The starting design is a 77-residue helical minibinder against a flavin reductase-like domain-containing protein from Mycoplasmatota.

Target sequence: MTLHAFNAGCNIIGVRKNETNYGMCCAWAQMLDYDRIGMLLGAQSKTGSILAPGDIVGVSALAAGQKAIADRLGDGHSGKIDKFSTVLHTIESTAILVDGARVKMICEVVDVMRLPAIEADRFVVMKVRRFEQDEKRDFLSAYYD

Starting binder sequence: SRYRERALSLLREAGEETNTRDRVRAIFAVLGELQEMIQEASGEEDEEEIEEIREMKRELYRELIEEARENERRRQN

In silico complex, binder last:
């Protein structure tokens, strides 16, 4: 089974680190190779700033019908709320995965970098260690984006 | 092949960006277009096309990594 991680959709990166659940919705996610993905994580969330090489994280490409989850994890609320508390999820080690997603990936962070002219964002490169994908479900569209 | 021509056209457009922010974003977008071509080629069971497109993606990936490393060197100096 060949991994097809993304298709212009909404993707949740989630990690439990330092006893806190971090996560955000990210549309800027692409496959870099058959077992490599890259994400541009915006500075509006702390998620990108707390990641380091070696971290084990969850990345979930949402399925059609999961827009409410995308809205919840993309909410710009002040961060007083555990965003995952109202989202069905599974935690494996430190990786947070969204239940029912089109694709669920356990990833190891390889690099966290800054690109010129967008240095506030974090370019996160990850190796996909394991994945599940439901090829019968459609990807959620990154609609307004 | 038709995928190759499509891919080369996208690469040329991205390479024409003179603004670094726009070039990085264009490369990221082209990675997505190339992945879509892989999905199309997979439906046609054309493994030779798939590998050719993957090689193009690897080249772009190396370019992104080099951009990031050069940026880090600049920031340290």
């Amino acid at each position: 089974m060949t991994l097809h991680a993304f298709n212009a959709g909404c993707n949740i990166i989630g990690v439990r680190k330092n006893e806190t659940n971090y996560g955000m919705c990210c549309a800027w996610a692409q496959m870099l190779d058959y077992d490599r993905i890259g994400m541009l994580l915006g500075a509006q969330s702390k998620t990108g700033s707390i990641l380091a090489p070696g971290d084990i994280v969850g990345v979930s490409a949402l399925a059609a019908g999961q827009k409410a989850i995308a809205d919840r994890l993309g909410d710009g609320h002040s961060g007083k709320i555990d965003k995952f508390s109202t989202v069905l999820h599974t935690i494996e080690s430190t990786a947070i995965l969204v239940d029912g997603a089109r694709v669920k990936m356990i990833c190891e962070v390889v690099d966290v970098m800054r690109l010129p002219a967008i240095e506030a964002d974090r370019f996160v490169v990850m190796k996909v260690r394991r994945f599940e994908q439901d090829e019968k479900r459609d990807f959620l569209s990154a609609y307004y984006d | 092949s038709r995928y190759r021509e499509r891919a080369l056209s996208l690469l040329r457009e991205a390479g024409e960006e003179t603004n670094t922010r726009d070039r990085v974003r264009a490369i990221f977008a082209v990675l997505g277009e190339l992945q879509e071509m892989i999905q199309e080629a997979s439906g046609e069971e054309d493994e030779e096309e798939i590998e050719e497109i993957r090689e193009m993606k690897r080249e772009l990936y190396r370019e992104l990594i080099e951009e990031a490393r050069e940026n880090e060197r600049r920031r340290q100096n």

The binder sits on the target through its second and third helices. On helix 2, Phe28 lies among target Trp28, Leu40 and Phe123, while Thr20, Arg21 and Val24 meet the target loop from Leu115 to Ile118. Helix 3 runs from target Tyr34, past Leu32 and Met113, to the same loop. All structures and binding effects here are predicted by computation rather than measured. Each variant is compared with the parent sequence, the best design up to that point.

## Variant 1: A14V and R54F

Binder Ala14, on helix 1, has no steady target contact, and Arg54, on helix 3, rests against target Tyr34. Compared with the parent sequence, the pair produces tighter predicted binding and is carried forward.

Phe54 spreads across target Met31, Leu32, Asp33 and Tyr34, while Val14 stays out of contact. Broader packing by the aromatic ring is the likely benefit, though neither substitution is tested alone.

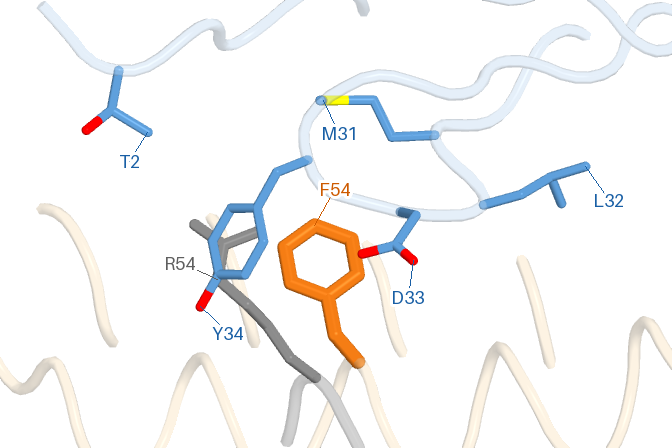
R54F beside target Met31, Leu32, Asp33 and Tyr34, with the old side chain gray, the new one orange and target residues blue. Here and below, any dashes link polar atoms that lie close in one sampled model; only those that persist from model to model count as bonds in the text.

## Variant 2: L64A and A68L

On helix 3, Leu64 packs against target Leu115 and Phe123, and Ala68 against target Met113. For this binder, the two substitutions are predicted to hinder binding severely.

No reliable pose emerges. Alanine may leave a hollow in the hydrophobic interface, and leucine may crowd a spot suited to a methyl group.

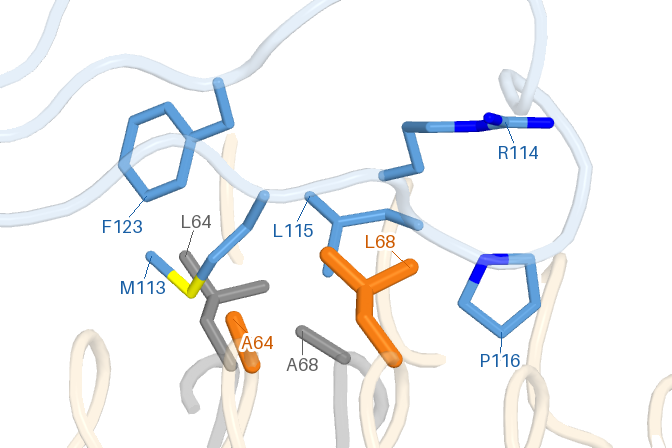
L64A and A68L, laid onto the parent's pose, near target Met113, Leu115 and Phe123.

## Variant 3: S42E and I50V

Binder Ser42 only grazes target His4, and Ile50 packs against target Tyr34. Relative to the parent sequence, this variant is predicted to bind worse and is dropped.

Glu42 hydrogen-bonds to target Thr2 and His4, and Val50 still meets Tyr34, but binder Phe28 loses target Leu115 and Ile118. New polar contacts at the edge may not repay lost hydrophobic packing at the center.

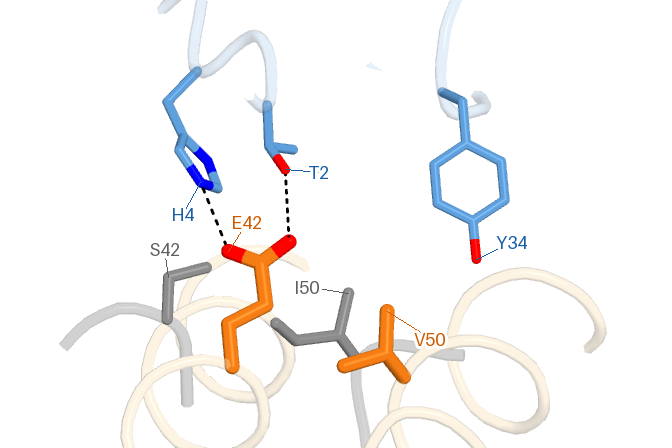
S42E and I50V with target Thr2, His4 and Tyr34.

## Variant 4: I50V and I65V

Binder Ile50 lies against target Tyr34, and Ile65 against target Met113. Were the binder to take on valine at both, the predicted result would be improved binding, so this becomes the parent sequence.

Val50 keeps its contact, while Val65 only brushes Met113, which does not explain the gain. Since I50V appears in both this variant and the previous one, its partner substitution seems to decide the outcome.

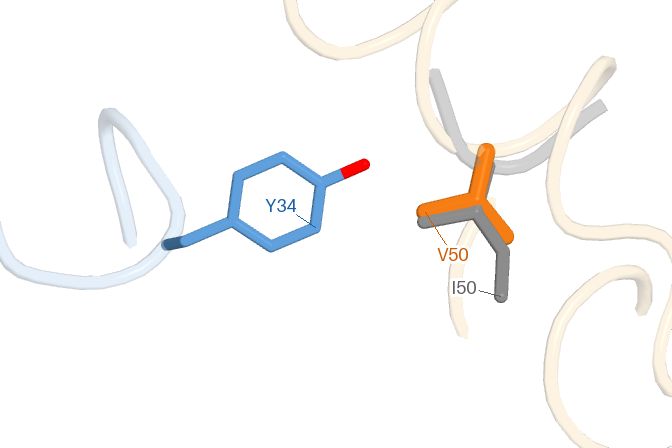
I50V beside target Tyr34.

## Variant 5: R21K and Y61L

Binder Arg21 touches target Ala117, and Tyr61 packs against target Leu32 and Val125. With the parent sequence as the baseline, the pair raises predicted affinity, and both substitutions are kept.

The binder shifts its seat. Leu61 contacts target Trp28, Gln30 and Leu32, and Lys21 adds target Pro116. Binder Lys57 gains a hydrogen bond to target Gln30, and binder Phe28 trades target Phe123 for Leu40. The smaller leucine plausibly lets helix 3 settle closer to the strand carrying Gln30.

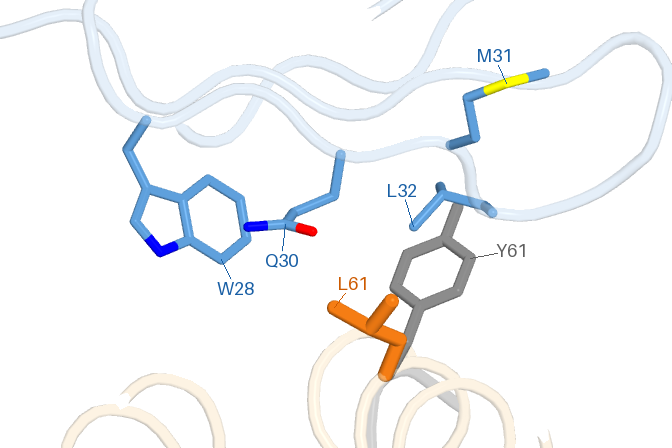
Y61L, with the old binder laid onto the new pose, near target Trp28, Gln30, Met31 and Leu32.

## Variant 6: A29F and L61Y

Binder Ala29 makes no lasting target contact, while Leu61 sits against target Trp28, Gln30 and Leu32. Compared with the parent sequence, this combination produces looser predicted binding.

The pose moves again: Tyr61 returns to target Leu32 and Val125, and binder Phe28 loses target Leu40. Phe29 finds no partner. This partial reversal supports leucine as the better fit at 61, although A29F could contribute to the loss.

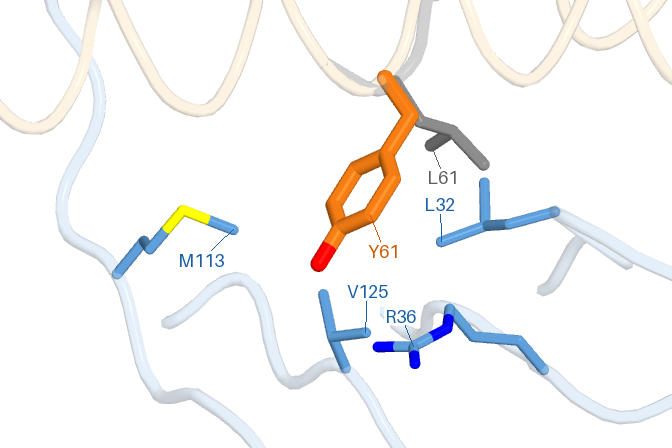
L61Y, with the old binder laid onto the new pose, near target Leu32, Arg36, Met113 and Val125.

## Variant 7: Q35E and S42D

In the current pose, neither Gln35 nor Ser42 of the binder holds a steady target contact. For this binder, the pair is predicted to be roughly binding-neutral and is not adopted.

Both acidic replacements also stay clear of the target, which probably explains why the added charge matters little.

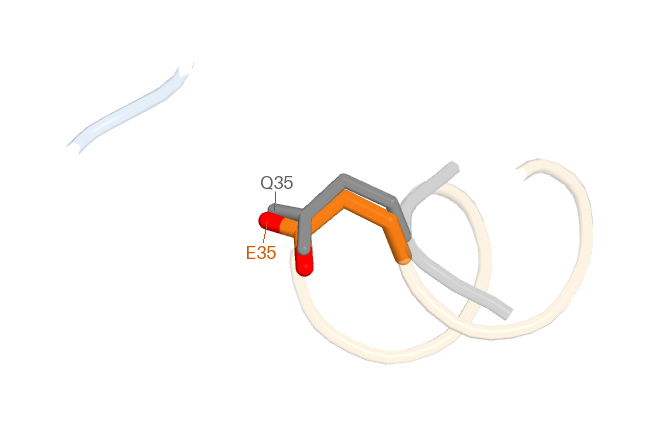
Q35E, with no target residue close enough to be drawn.

## Variant 8: Q35E and E51D

Binder Gln35 and Glu51 both lack a consistent partner on the target. Relative to the parent sequence, this variant is expected to bind about the same, and the parent stays.

Glu35 now hydrogen-bonds to target Gln30, and binder Arg58 forms a salt bridge with target Asp33, while Asp51 touches nothing steadily. Such polar contacts may only just offset the cost of displacing water.

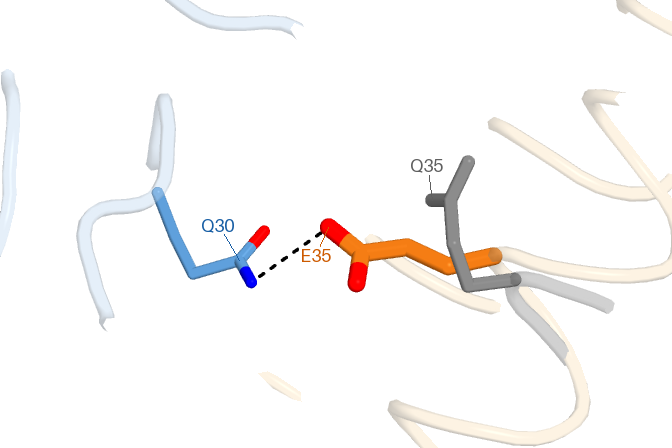
Q35E beside target Gln30.

## Variant 9: L31P and R58T

Binder Leu31 lightly touches target Trp28, and Arg58 lightly touches target Leu32. Were the binder to take on these substitutions, the expected result would be a large loss of binding.

The complex cannot be placed with confidence. Proline lacks a backbone amide hydrogen and probably disrupts helix 2 a turn from binder Phe28. Threonine, a weak helix former, may add to the damage.

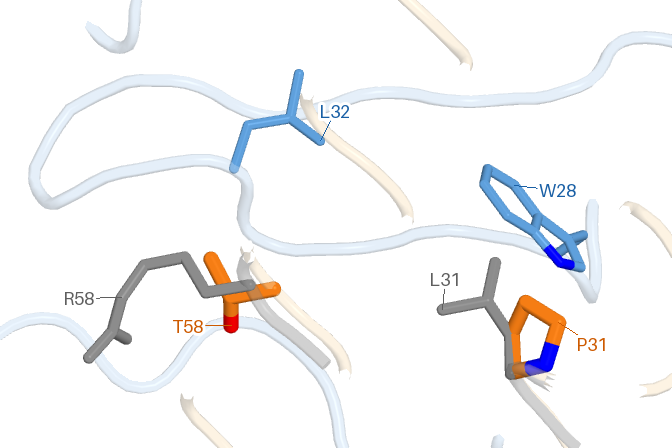
L31P and R58T, laid onto the parent's pose, near target Trp28 and Leu32.

## Variant 10: L61I and R69Q

Binder Leu61 contacts target Trp28, Gln30 and Leu32, while Arg69 forms a salt bridge with target Asp111 and leans on Met113. With the parent sequence as the baseline, the pair sharply lowers predicted affinity.

Ile61 retains only Leu32, and Gln69 loses the salt bridge and hardly reaches Met113. Isoleucine matches leucine in size but branches nearer the backbone, so shape may matter here. The lost charge pair could matter as much.

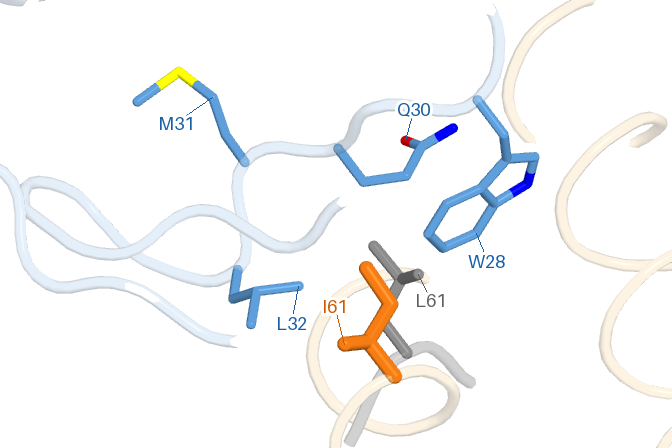
L61I near target Trp28, Gln30, Met31 and Leu32.

## Variant 11: R25F and K57A

Binder Arg25 packs against target Ala117, and Lys57 hydrogen-bonds to target Gln30. Compared with the parent sequence, this variant produces far looser predicted binding.

There is no dependable pose to inspect. Alanine cannot make the bond to Gln30, and a rigid phenyl ring may fit the target loop less well than flexible arginine.

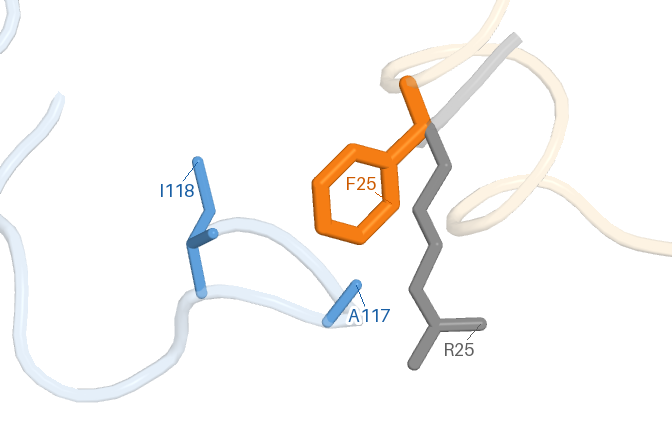
R25F, laid onto the parent's pose, near target Ala117 and Ile118.

## Variant 12: L64V and N71D

Binder Leu64 sits among target Trp28, Leu115 and Phe123. Binder Asn71 touches target Pro116 and hydrogen-bonds to Glu119 and the backbone of Arg114. For this binder, the substitutions are predicted to hinder binding greatly.

The pose shifts, neither new residue keeps a steady contact, and binder Leu61 loses target Trp28 and Gln30. Valine, like alanine earlier, may be too short at 64. Aspartate lacks asparagine's hydrogen-bond donor and would probably repel Glu119.

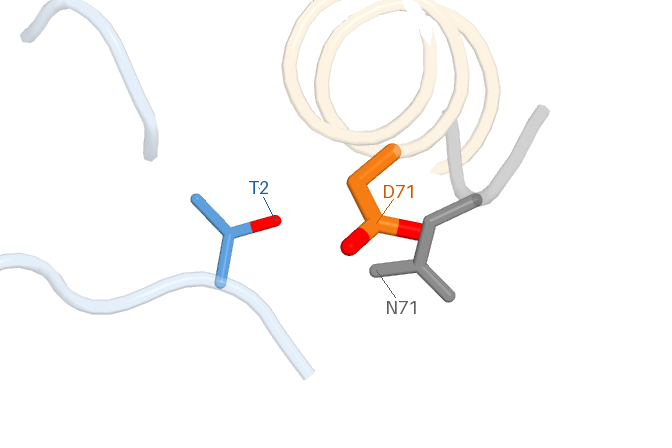
N71D, with the old binder laid onto the new pose, near target Thr2.

## Variant 13: K57L and E72V

Binder Lys57 bonds to target Gln30, while Glu72 lies on target Met113 and hydrogen-bonds to the backbone of Arg114. Relative to the parent sequence, this variant is predicted to bind much worse.

Its placement is too uncertain to show contacts. Both replacements are nonpolar, so the likely cost is lost hydrogen bonding at two well-separated points on helix 3.

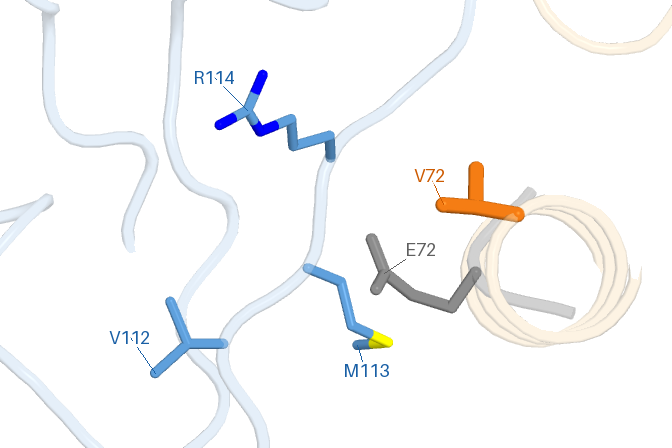
E72V, laid onto the parent's pose, near target Val112, Met113 and Arg114.

## Variant 14: E67K and R75M

Binder Glu67 skims target Leu115 and Pro116, and Arg75 rests against the like-charged target Arg114. Were the binder to take on both substitutions, predicted binding would be essentially unchanged, so the parent sequence stands.

Lys67 remains marginal. Met75 keeps the packing without the repulsion, and binder Glu72 gains a salt bridge to Arg114. However, binder Val24 loses target Leu115 and Leu64 loses target Phe123, perhaps cancelling the benefit.

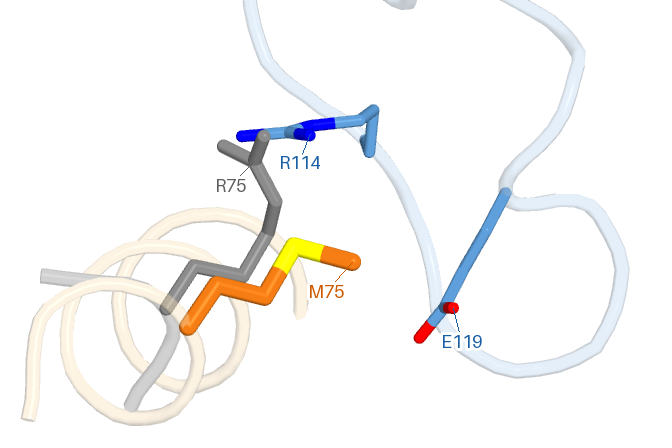
R75M near target Arg114 and Glu119.

## Variant 15: T20E and R58Q

Binder Thr20 packs against target Pro116, and Arg58 makes only glancing contact with target Leu32. With the parent sequence as the baseline, the pair raises predicted affinity and is carried forward.

Glu20 keeps the Pro116 contact, while Gln58 hydrogen-bonds to the backbone of target Met31. That bond to the strand is the likelier source of the gain, though T20E may share the credit.

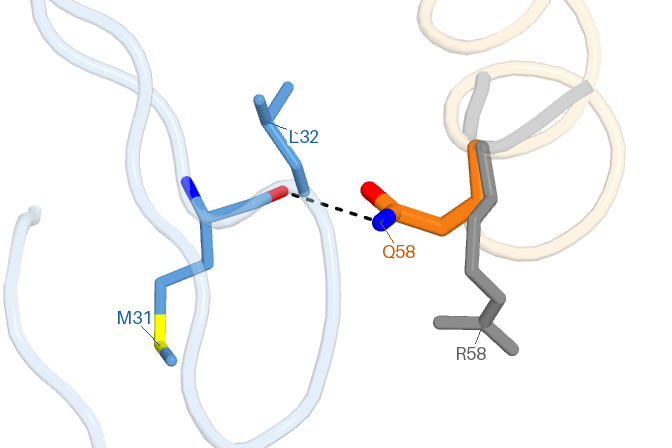
R58Q beside target Met31 and Leu32.

## Variant 16: K57A and Q58R

Binder Lys57 and Gln58 hydrogen-bond to target Gln30 and the Met31 backbone, respectively. Compared with the parent sequence, replacing both produces much looser predicted binding.

No trustworthy pose is found. Earlier parents docked with Arg58, which points to K57A as the main cause. Every variant lacking Lys57 loses its pose, although each also carries another substitution.

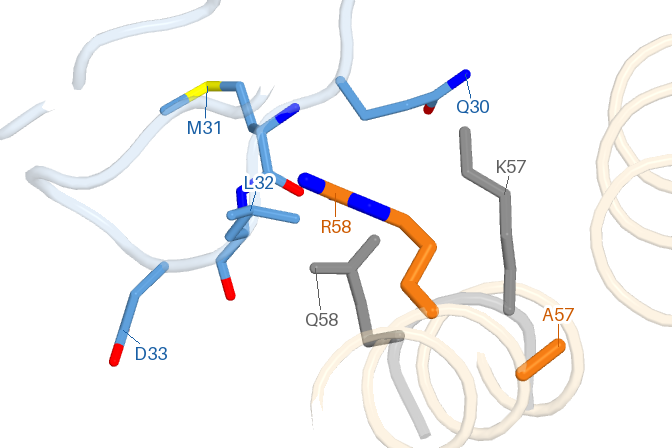
K57A and Q58R, laid onto the parent's pose, near target Gln30, Met31, Leu32 and Asp33.

## The resulting design

Variant 15 is the best overall, with a confidently modelled interface and far better predicted binding than the start. It carries A14V, T20E, R21K, I50V, R54F, R58Q, Y61L and I65V.

Final binder sequence: SRYRERALSLLREVGEETNEKDRVRAIFAVLGELQEMIQEASGEEDEEEVEEIFEMKQELLRELVEEARENERRRQN

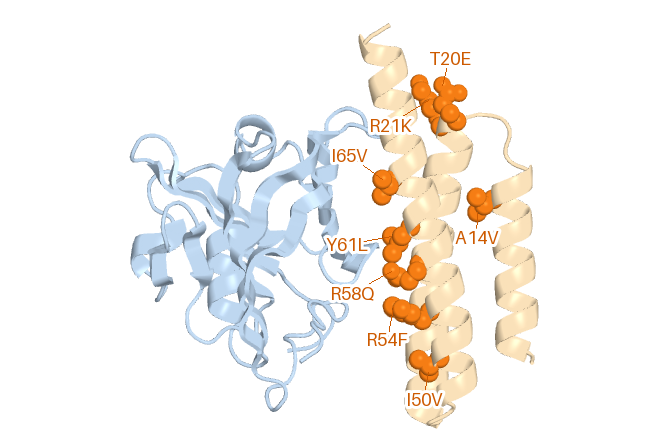
The whole final complex, with the target pale blue, the binder pale orange and side chains that differ from the start as orange spheres.

## What this target wants

The predictions favor a hydrophobic center on target Trp28, Leu32, Leu40, Leu115 and Phe123. The binder covers it with aromatic Phe28, leucines at 61 and 64, and smaller Val24, Val65 and Ala68. Glu20, Lys21 and Arg25 rest along target Pro116 and Ala117.

Around that center, they favor well-placed polar side chains. Binder Lys57 and Gln58 hydrogen-bond to the target strand at Gln30 and Met31. Further along helix 3, Arg69 pairs with target Asp111, Asn71 and Glu72 bond to the target Arg114 backbone, and Asn71 also reaches target Glu119.

Because substitutions come in pairs, individual assignments remain inferences. The predictions weigh against replacing Lys57 with a nonpolar residue, shortening Leu64, using tyrosine or isoleucine at 61, and putting proline within helix 2. Variants that enlarge Ala68, make position 25 aromatic or disturb the polar contacts at 69, 71 and 72 also fare poorly. Added acidic residues at binder positions 35 and 42 bring no predicted gain, even when they form new hydrogen bonds.